# Side-chain swaps in a nanobody against an archaeal SWIM-type domain

The target was a SWIM-type domain-containing protein from a Candidatus Aenigmatarchaeota archaeon. Its site spanned several strands, neighbouring loops and a helical patch, mixing acidic, basic and hydrophobic side chains. All structures and binding outcomes below were computational estimates, and none was measured.

Target sequence: MLREINLKYNSRIMEKLSVEIVQKGKLLVELGKVSKDLDTEKRVYFSVEGEEEEHSVIFEKGNKEWKCDCKYNSLHNRLCSHIYACMLKEKLI

Starting nanobody: QVQLQESGGGLVQAGESLRLSCAASGGTISNYNMGWFRQAPGKEREFVASIRWDGTTAYAMDFVKGRFTISRDNSKNTLYLQMNSLKPEDTAVYYCAARDKKKTIHYEDRVDYWGQGTQVTVSS

Predicted starting complex, target first:
């Protein structure tokens, strides 16, 4: 499914990630906090359980973009631990 | 139990703007994440945009990004969708949605309350 779509994030972007984002993302996967809710022709939808609230992660297949509704991603356009966790769970990194 | 009523739909020409409103009653929207969905004829209902219960973050899908702006006024218990640069492909019934502030909104099965919808028609 996702391995058939061209991924937007590459190894250069991954090299710039903070240790904190990587560690939080790995922990989210290890604790079973990542759920793949729906895989459609255009998009994949995930839910990620945060400490205080659930977050939405959406992968847009057409332009290969990952988006999250958390402040870190939605306000600052940065790769957050929630997106990292989804990519890790899907074995894309 | 929250009840949601949309208004502001209508017929417009391509390139024009519309502002949709969603008035809530039976509860305060400050307890809810709010969103807009749309359904074109023969298509599945699709997520358009959402805004956090406290208004601190908003999120819109790429197909409307830069053209549509979601906002809320908790003092008026009302959600808005400002739609600019409308295109014929934006023609749809637009629905207001609410979900408990601890949960996210991103597809139709994760919505607690729906409005009845308002028709938006964009002619070329």
């Amino acid at each position: 499914m996702l391995r058939e779509i061209n991924l937007k994030y590459n190894s250069r972007i991954m090299e710039k990630l903070s240790v904190e984002i990587v560690q939080k993302g790995k922990l989210l996967v290890e604790l079973g906090k990542v759920s793949k809710d729906l895989d459609t022709e255009k998009r994949v939808y995930f839910s990620v359980e945060g400490e205080e609230e659930e977050h939405s992660v959406i992968f847009e297949k057409g332009n290969k973009e990952w988006k999250c509704d958390c402040k870190y991603n939605s306000l600052h356009n940065r790769l957050c631990s929630h997106i990292y966790a989804c990519m890790l769970k899907e074995k894309l990194i | 139990q929250v009840q949601l009523q949309e208004s502001g739909g209508g017929l417009v020409q391509a390139g024009e703007s519309l502002r949709l409103s969603c008035a809530a009653s039976g509860g305060t929207i400050s307890n809810y994440n709010m969103g807009w969905f749309r359904q074109a004829p023969g298509k599945e209902r699709e997520f358009v945009a959402s805004i956090r219960w406290d208004g601190t973050t908003a999120y819109a899908m790429d197909f409307v990004k830069g053209r549509f702006t979601i906002s809320r006024d908790n003092s008026k218990n009302t959600l808005y969708l400002q739609m600019n640069s409308l295109k014929p492909e934006d023609t749809a019934v637009y629905y207001c949605a609410a979900r408990d502030k601890k949960k996210t909104i991103h597809y139709e099965d994760r919505v607690d309350y729906w409005g009845q919808g308002t028709q938006v028609t964009v002619s070329s």

Residues are numbered sequentially along each chain, not by an antibody scheme. At the start, the binder's CDR3 loop lay against target Asp37, Tyr45 and Glu54 to Ser56, while CDR2 reached target Glu53, Lys67, Lys71 and Leu75. Each design was made from, and compared with, the best so far, called the working design.

## 1. K103R + T104A

K103R + T104A appeared beneficial to predicted binding. In CDR3, Lys103 had only grazed target Glu54, whereas Arg103 formed a salt bridge with it. Ala104 gave up threonine's hydrogen bond to target Asp69 but kept the backbone bond to Glu54 and the packing on target residues 54 to 56. The salt bridge plausibly helped, though neither swap was tested alone. Both were carried forward.

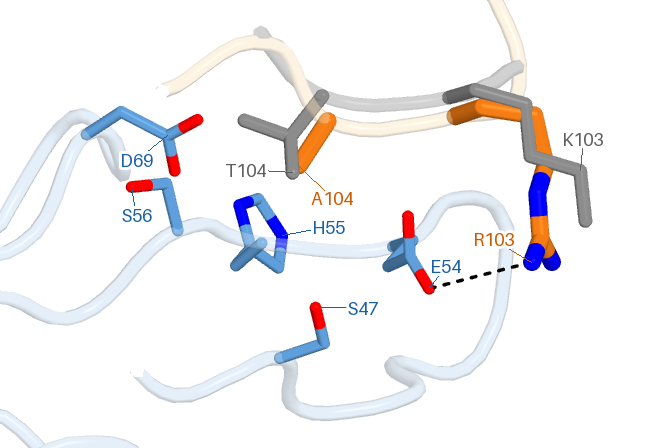
K103R and T104A near target Glu54, His55, Ser56 and Asp69, with old side chains gray, new ones orange and target residues blue. Dashes in these pictures mark polar contacts in a single prediction; the text goes by what most predictions agree on, which may be fewer bonds.

## 2. A58I + Y107P

Upon A58I + Y107P, the modelled complex formed more readily. In CDR2, Ala58 had scarcely reached target Ser74, but the larger, hydrophobic isoleucine packed against target Ser56, Ile58, Lys67, Cys68 and Asp69. In CDR3, Pro107 kept tyrosine's contacts with target Asp37 and Leu38 and lost Tyr45, which binder Phe47 now met. Either added packing or a stiffer loop could have contributed. The pair entered the working design.

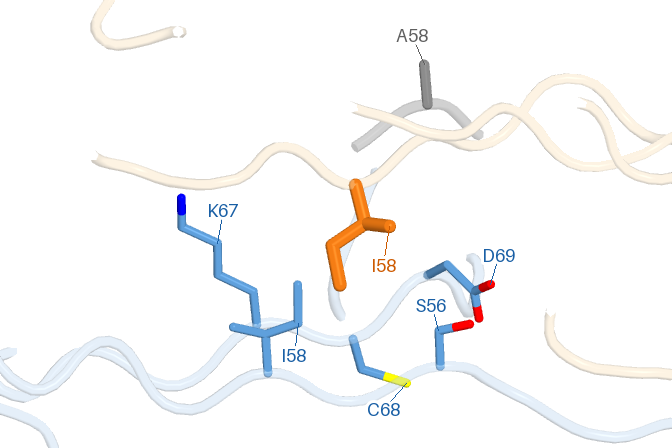
A58I near target Ser56, Ile58 and Lys67 to Asp69, with the old binder laid onto the new pose.

## 3. R52Y + I58Y

Introducing R52Y + I58Y brought a steep decline in predicted binding, and no reliable pose emerged. Binder Arg52 had formed a salt bridge with target Glu53 and a hydrogen bond to His55. Tyrosine could not supply that charge, and a second ring may have crowded position 58. The pair was discarded.

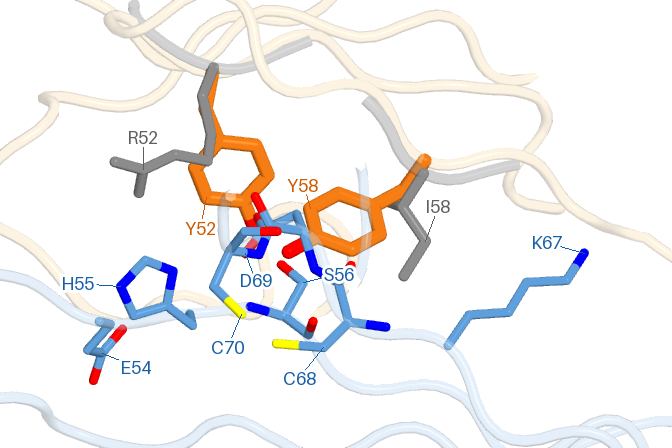
R52Y and I58Y laid onto the earlier pose, near target Glu54 to Ser56 and Lys67 to Cys70.

## 4. K102R + D109R

The model indicated that K102R + D109R greatly weakened the interface. In CDR3, residue 102 kept its backbone bond to target Glu54. Asp109 had lacked a steady partner, whereas Arg109 formed salt bridges with target Asp37 and Glu54 and a hydrogen bond to Ser47. However, binder Thr56 and Thr57 lost their bonds to target Asp69 and Ser74, so gains in CDR3 may have come at CDR2's expense. Neither swap was kept.

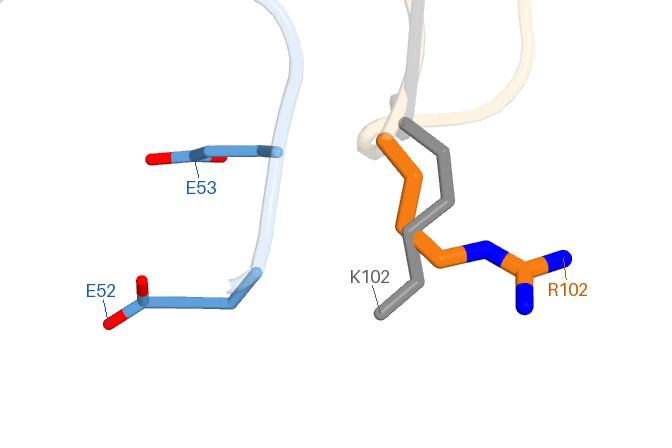
K102R beside target Glu52 and Glu53.

## 5. T56G + K102R

T56G + K102R appeared highly detrimental to predicted binding and left the pose uncertain. In CDR2, Thr56 had bonded to the backbone of target Asp69 and packed on Lys71, Ser74 and Leu75. Glycine removed that side chain, but the pairing could not show which swap was responsible. The working design stood.

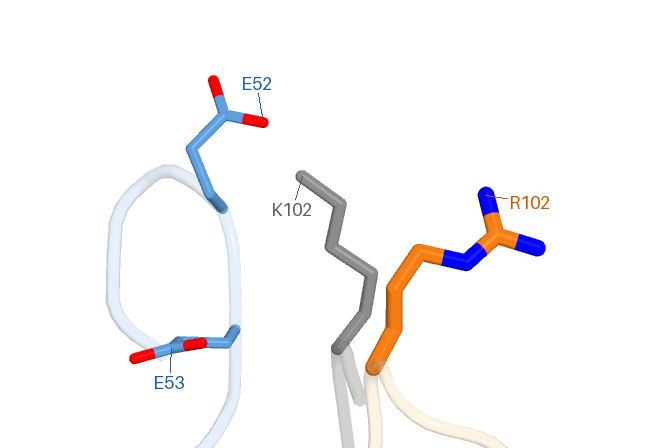
K102R with target Glu52 and Glu53.

## 6. E108G

Upon E108G, the modelled complex formed less readily. Glu108 in CDR3 had no lasting target contact, and glycine only brushed target Asp37 and Leu38. Yet the pose shifted: binder Tyr59 gained packing, while Arg52 lost its packing on target Asp69 and Trp53 its bond to Glu53. Glycine's flexibility may have let the loop settle differently. The swap was set aside.

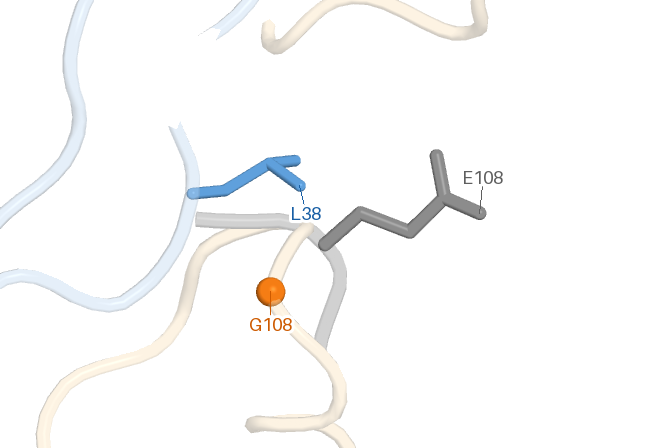
E108G near target Leu38, with the old binder laid onto the new pose.

## 7. K101H + P107N

Introducing K101H + P107N gave a sharp decline in predicted binding. Both lysine and histidine at CDR3 position 101 only skimmed target Glu53. Polar Asn107 kept proline's contact with target Asp37 but lost hydrophobic Leu38, and binder Thr56 and Thr57 again lost their hydrogen bonds. Losing proline's rigidity or lysine's charge might have unsettled the pose. Both swaps were dropped.

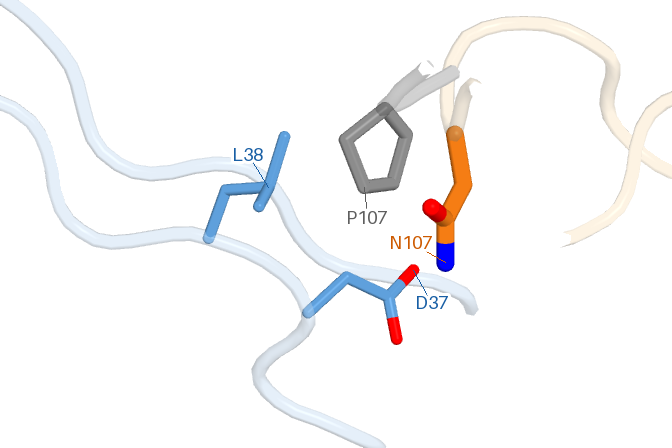
P107N beside target Asp37 and Leu38.

## 8. R52S + T56W

According to the model, R52S + T56W severely weakened the interface, leaving no dependable pose. Serine lacked the reach and charge with which binder Arg52 had engaged target Glu53. Tryptophan was perhaps too bulky for threonine's place against target Lys71, Ser74 and Leu75. The pair was rejected.

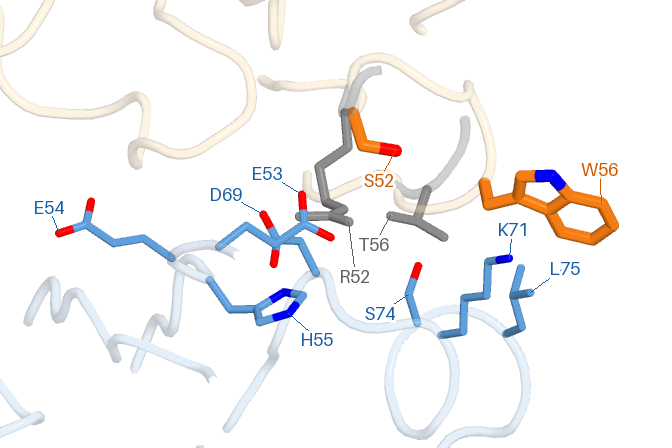
R52S and T56W laid onto the earlier pose, near target Glu53 to His55, Asp69, Lys71, Ser74 and Leu75.

## 9. T56D + A104Y

T56D + A104Y appeared very harmful to predicted binding, and the binder could not be placed with confidence. Aspartate put a negative charge where threonine had bonded to the backbone of acidic target Asp69. Tyrosine added a ring where Ala104 had sat against target Ser56. Repulsion or crowding could explain the result, and neither swap was retained.

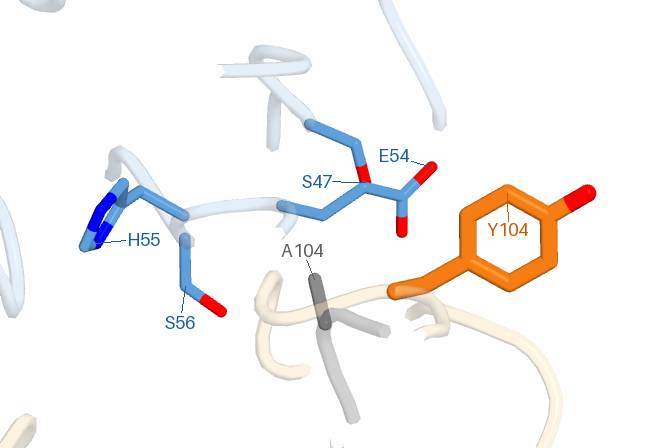
A104Y laid onto the earlier pose, near target Ser47 and Glu54 to Ser56.

## 10. E108G + D109R

Upon E108G + D109R, the complex was predicted to form more readily. Two acidic residues without steady partners were removed. Gly108 lightly touched target Asp37 and Leu38, while Arg109 bridged Asp37 and Glu54 and bonded to Ser47. Binder His106 also gained a bond to Ser47, although Arg110 lost its bridge to Asp37.

Since E108G alone had fared worse, adding D109R made the difference. Arginine had made the same bridges in design 4, however, so it may have needed a flexible or uncharged neighbour. Both swaps joined the working design.

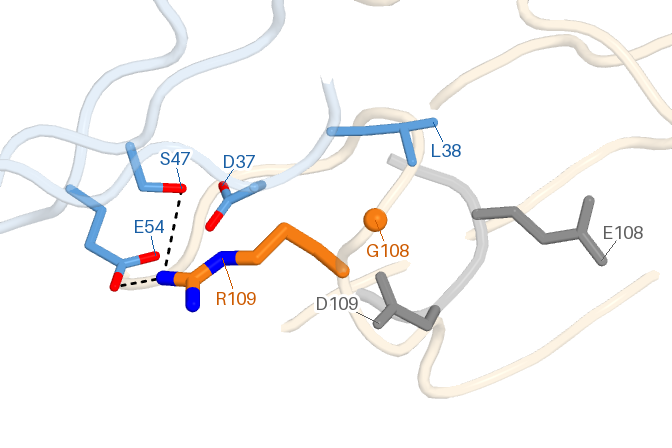
E108G and D109R near target Asp37, Leu38, Ser47 and Glu54.

## 11. I58E + A104Q

Introducing I58E + A104Q caused a large decline in predicted binding, with no trustworthy pose. Glutamate brought a charge to the spot where isoleucine had packed on target Ile58 and Cys68, close to acidic Asp69. Glutamine may have needed more room than alanine had against target Ser56. The working design was unchanged.

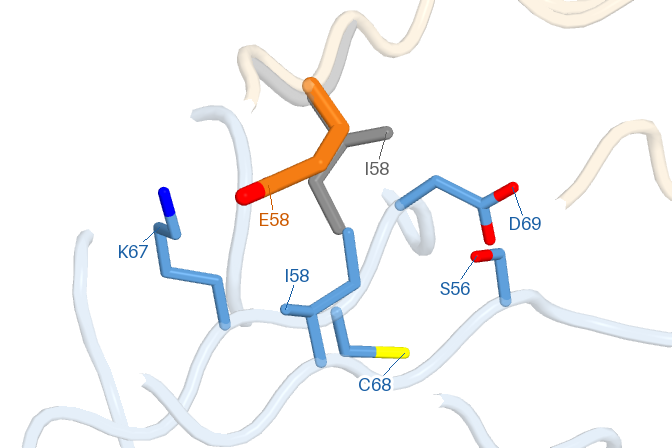
I58E laid onto the earlier pose, near target Ser56, Ile58 and Lys67 to Asp69.

## 12. K102R

The model suggested that K102R left the interface about as strong as before. Either residue met target Glu54 through a backbone-to-backbone hydrogen bond, which requires no particular side chain. The swap was not kept. Its neutrality here suggested that the losses in designs 4 and 5 depended on the accompanying swaps or the earlier background.

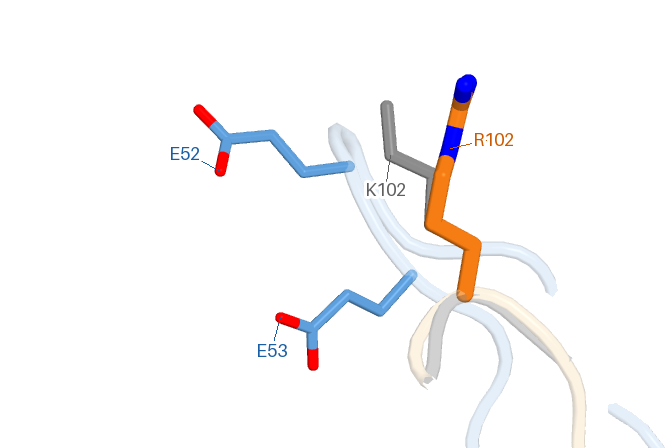
K102R next to target Glu52 and Glu53.

## 13. D54P + G108A

D54P + G108A appeared strongly detrimental to predicted binding. In CDR2, Asp54 had packed on target Lys71 and lain near the like charge of Glu53, whereas proline made no stable contact. Ala108 packed more closely than glycine on target Asp37 and Leu38, but binder Trp53 and Thr57 lost their hydrogen bonds. Proline may have distorted CDR2, or alanine restricted CDR3. Both were discarded.

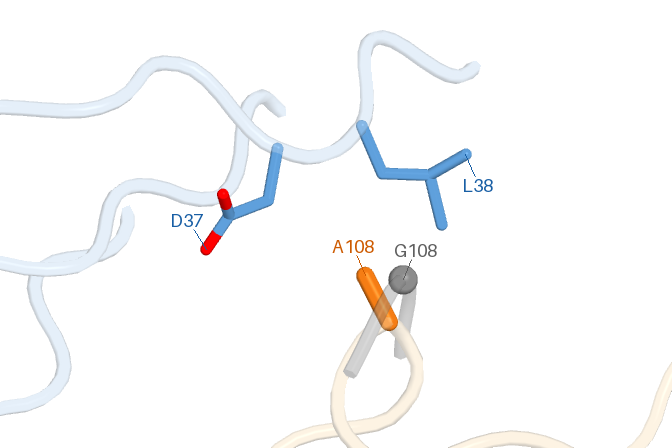
G108A beside target Asp37 and Leu38.

## 14. D54N

Upon D54N, the modelled complex formed more readily. Asparagine resembles aspartate in size but is uncharged. It touched target Lys71 only lightly, so added packing did not explain the gain, and relief of repulsion from target Glu53 was the likelier cause. This became the working design.

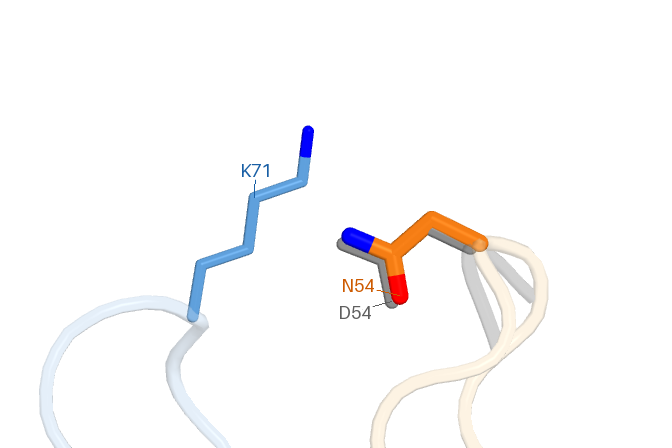
D54N beside target Lys71.

## 15. T56Y + A104L

Introducing T56Y + A104L produced a steep decline in predicted binding. Leu104 kept the backbone bond to target Glu54 and added packing on Ser47 and Glu54. Tyr56, however, held none of threonine's contacts, and binder Phe47 came away from target Tyr45 and Ile58. Extra bulk at either position may have pushed the surfaces apart. The pair was dropped.

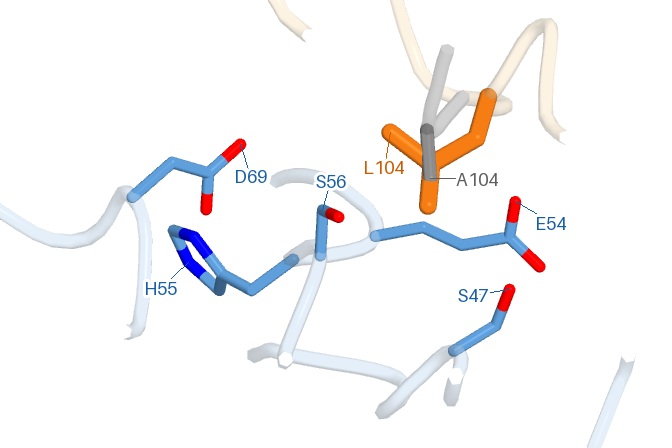
A104L near target Ser47, Glu54 to Ser56 and Asp69.

## 16. T56G + I58A

In the model, T56G + I58A left the strength of the interface essentially intact. Gly56 only grazed target Asp69, Lys71 and Ser74, and Ala58 just reached target Ile58 and Asp69. Binder Arg52 and Asn54 gained some packing, but the contacts did not fully explain this tolerance. Neither original side chain was indispensable here, even though T56G had been part of a large predicted loss in design 5. The working design stood.

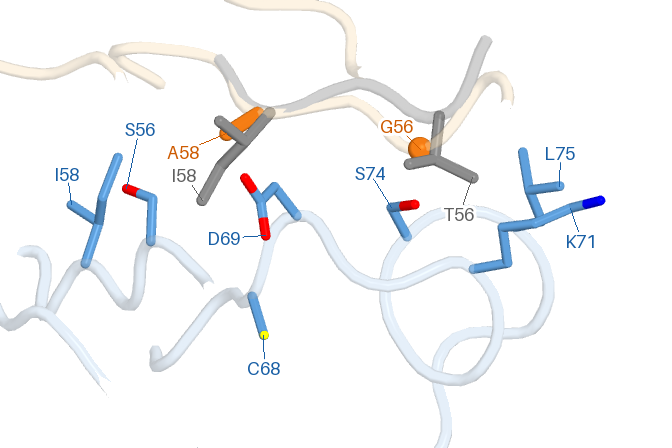
T56G and I58A near target Ser56, Ile58, Cys68, Asp69, Lys71, Ser74 and Leu75.

## 17. N54I

N54I appeared inconsequential for predicted binding. Isoleucine packed on target Lys71, which asparagine had only brushed, without a clear benefit. This fitted the inference that losing the negative charge at binder position 54 mattered more than packing there. Asparagine was retained.

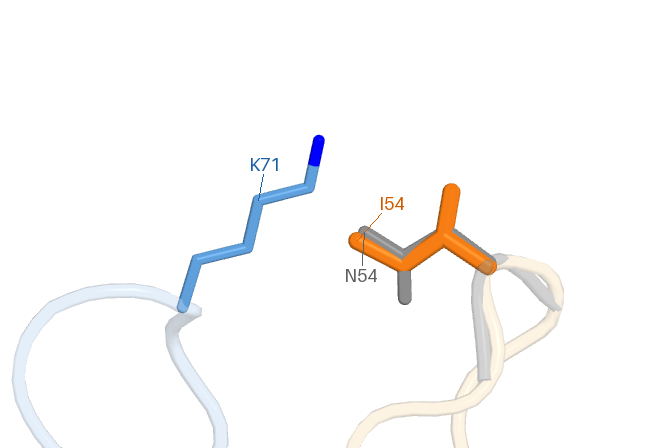
N54I beside target Lys71.

## The final design and the target's preferences

Design 14 was the best overall, carrying D54N, A58I, K103R, T104A, Y107P, E108G and D109R. Its interface was modelled with confidence, and its predicted binding was far better than that of the starting nanobody.

Final sequence: QVQLQESGGGLVQAGESLRLSCAASGGTISNYNMGWFRQAPGKEREFVASIRWNGTTIYAMDFVKGRFTISRDNSKNTLYLQMNSLKPEDTAVYYCAARDKKRAIHPGRRVDYWGQGTQVTVSS

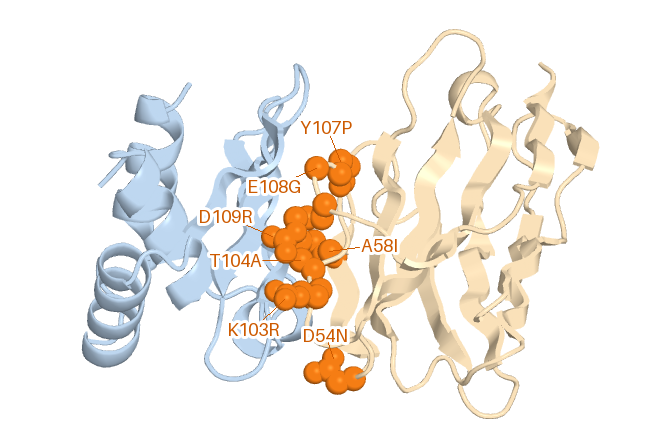
The final complex, with the target pale blue, the binder pale orange and side chains that differ from the start as orange spheres.

The predictions favored positive charge facing the target's acidic residues. Binder Arg52 paired with target Glu53 and Asp69, Arg103 with Glu54, and Arg109, best accompanied by Gly108, with Asp37 and Glu54. At binder position 54, uncharged asparagine or isoleucine was preferred to aspartate.

Around these charges, the modelled interface rested on backbone bonds from binder residues 102 and 104 to target Glu54, and from Thr57 to Ser74. Binder His106 bonded to target Asp37, Ser47 and Ser56, and Trp53 to Glu53, while Phe47 and Pro107 packed on Tyr45. The predictions favored compact side chains at the close-fitting binder positions: alanine at 104, threonine or sometimes glycine at 56, and isoleucine or alanine at 58.

The changes to avoid, on evidence from paired swaps only, were aromatic or acidic residues at binder positions 56 and 58, large residues at 104, proline at 54 and replacement of Arg52. Above all, the predictions favored keeping both loops seated, since new CDR3 contacts did not compensate when CDR2 lost its hold.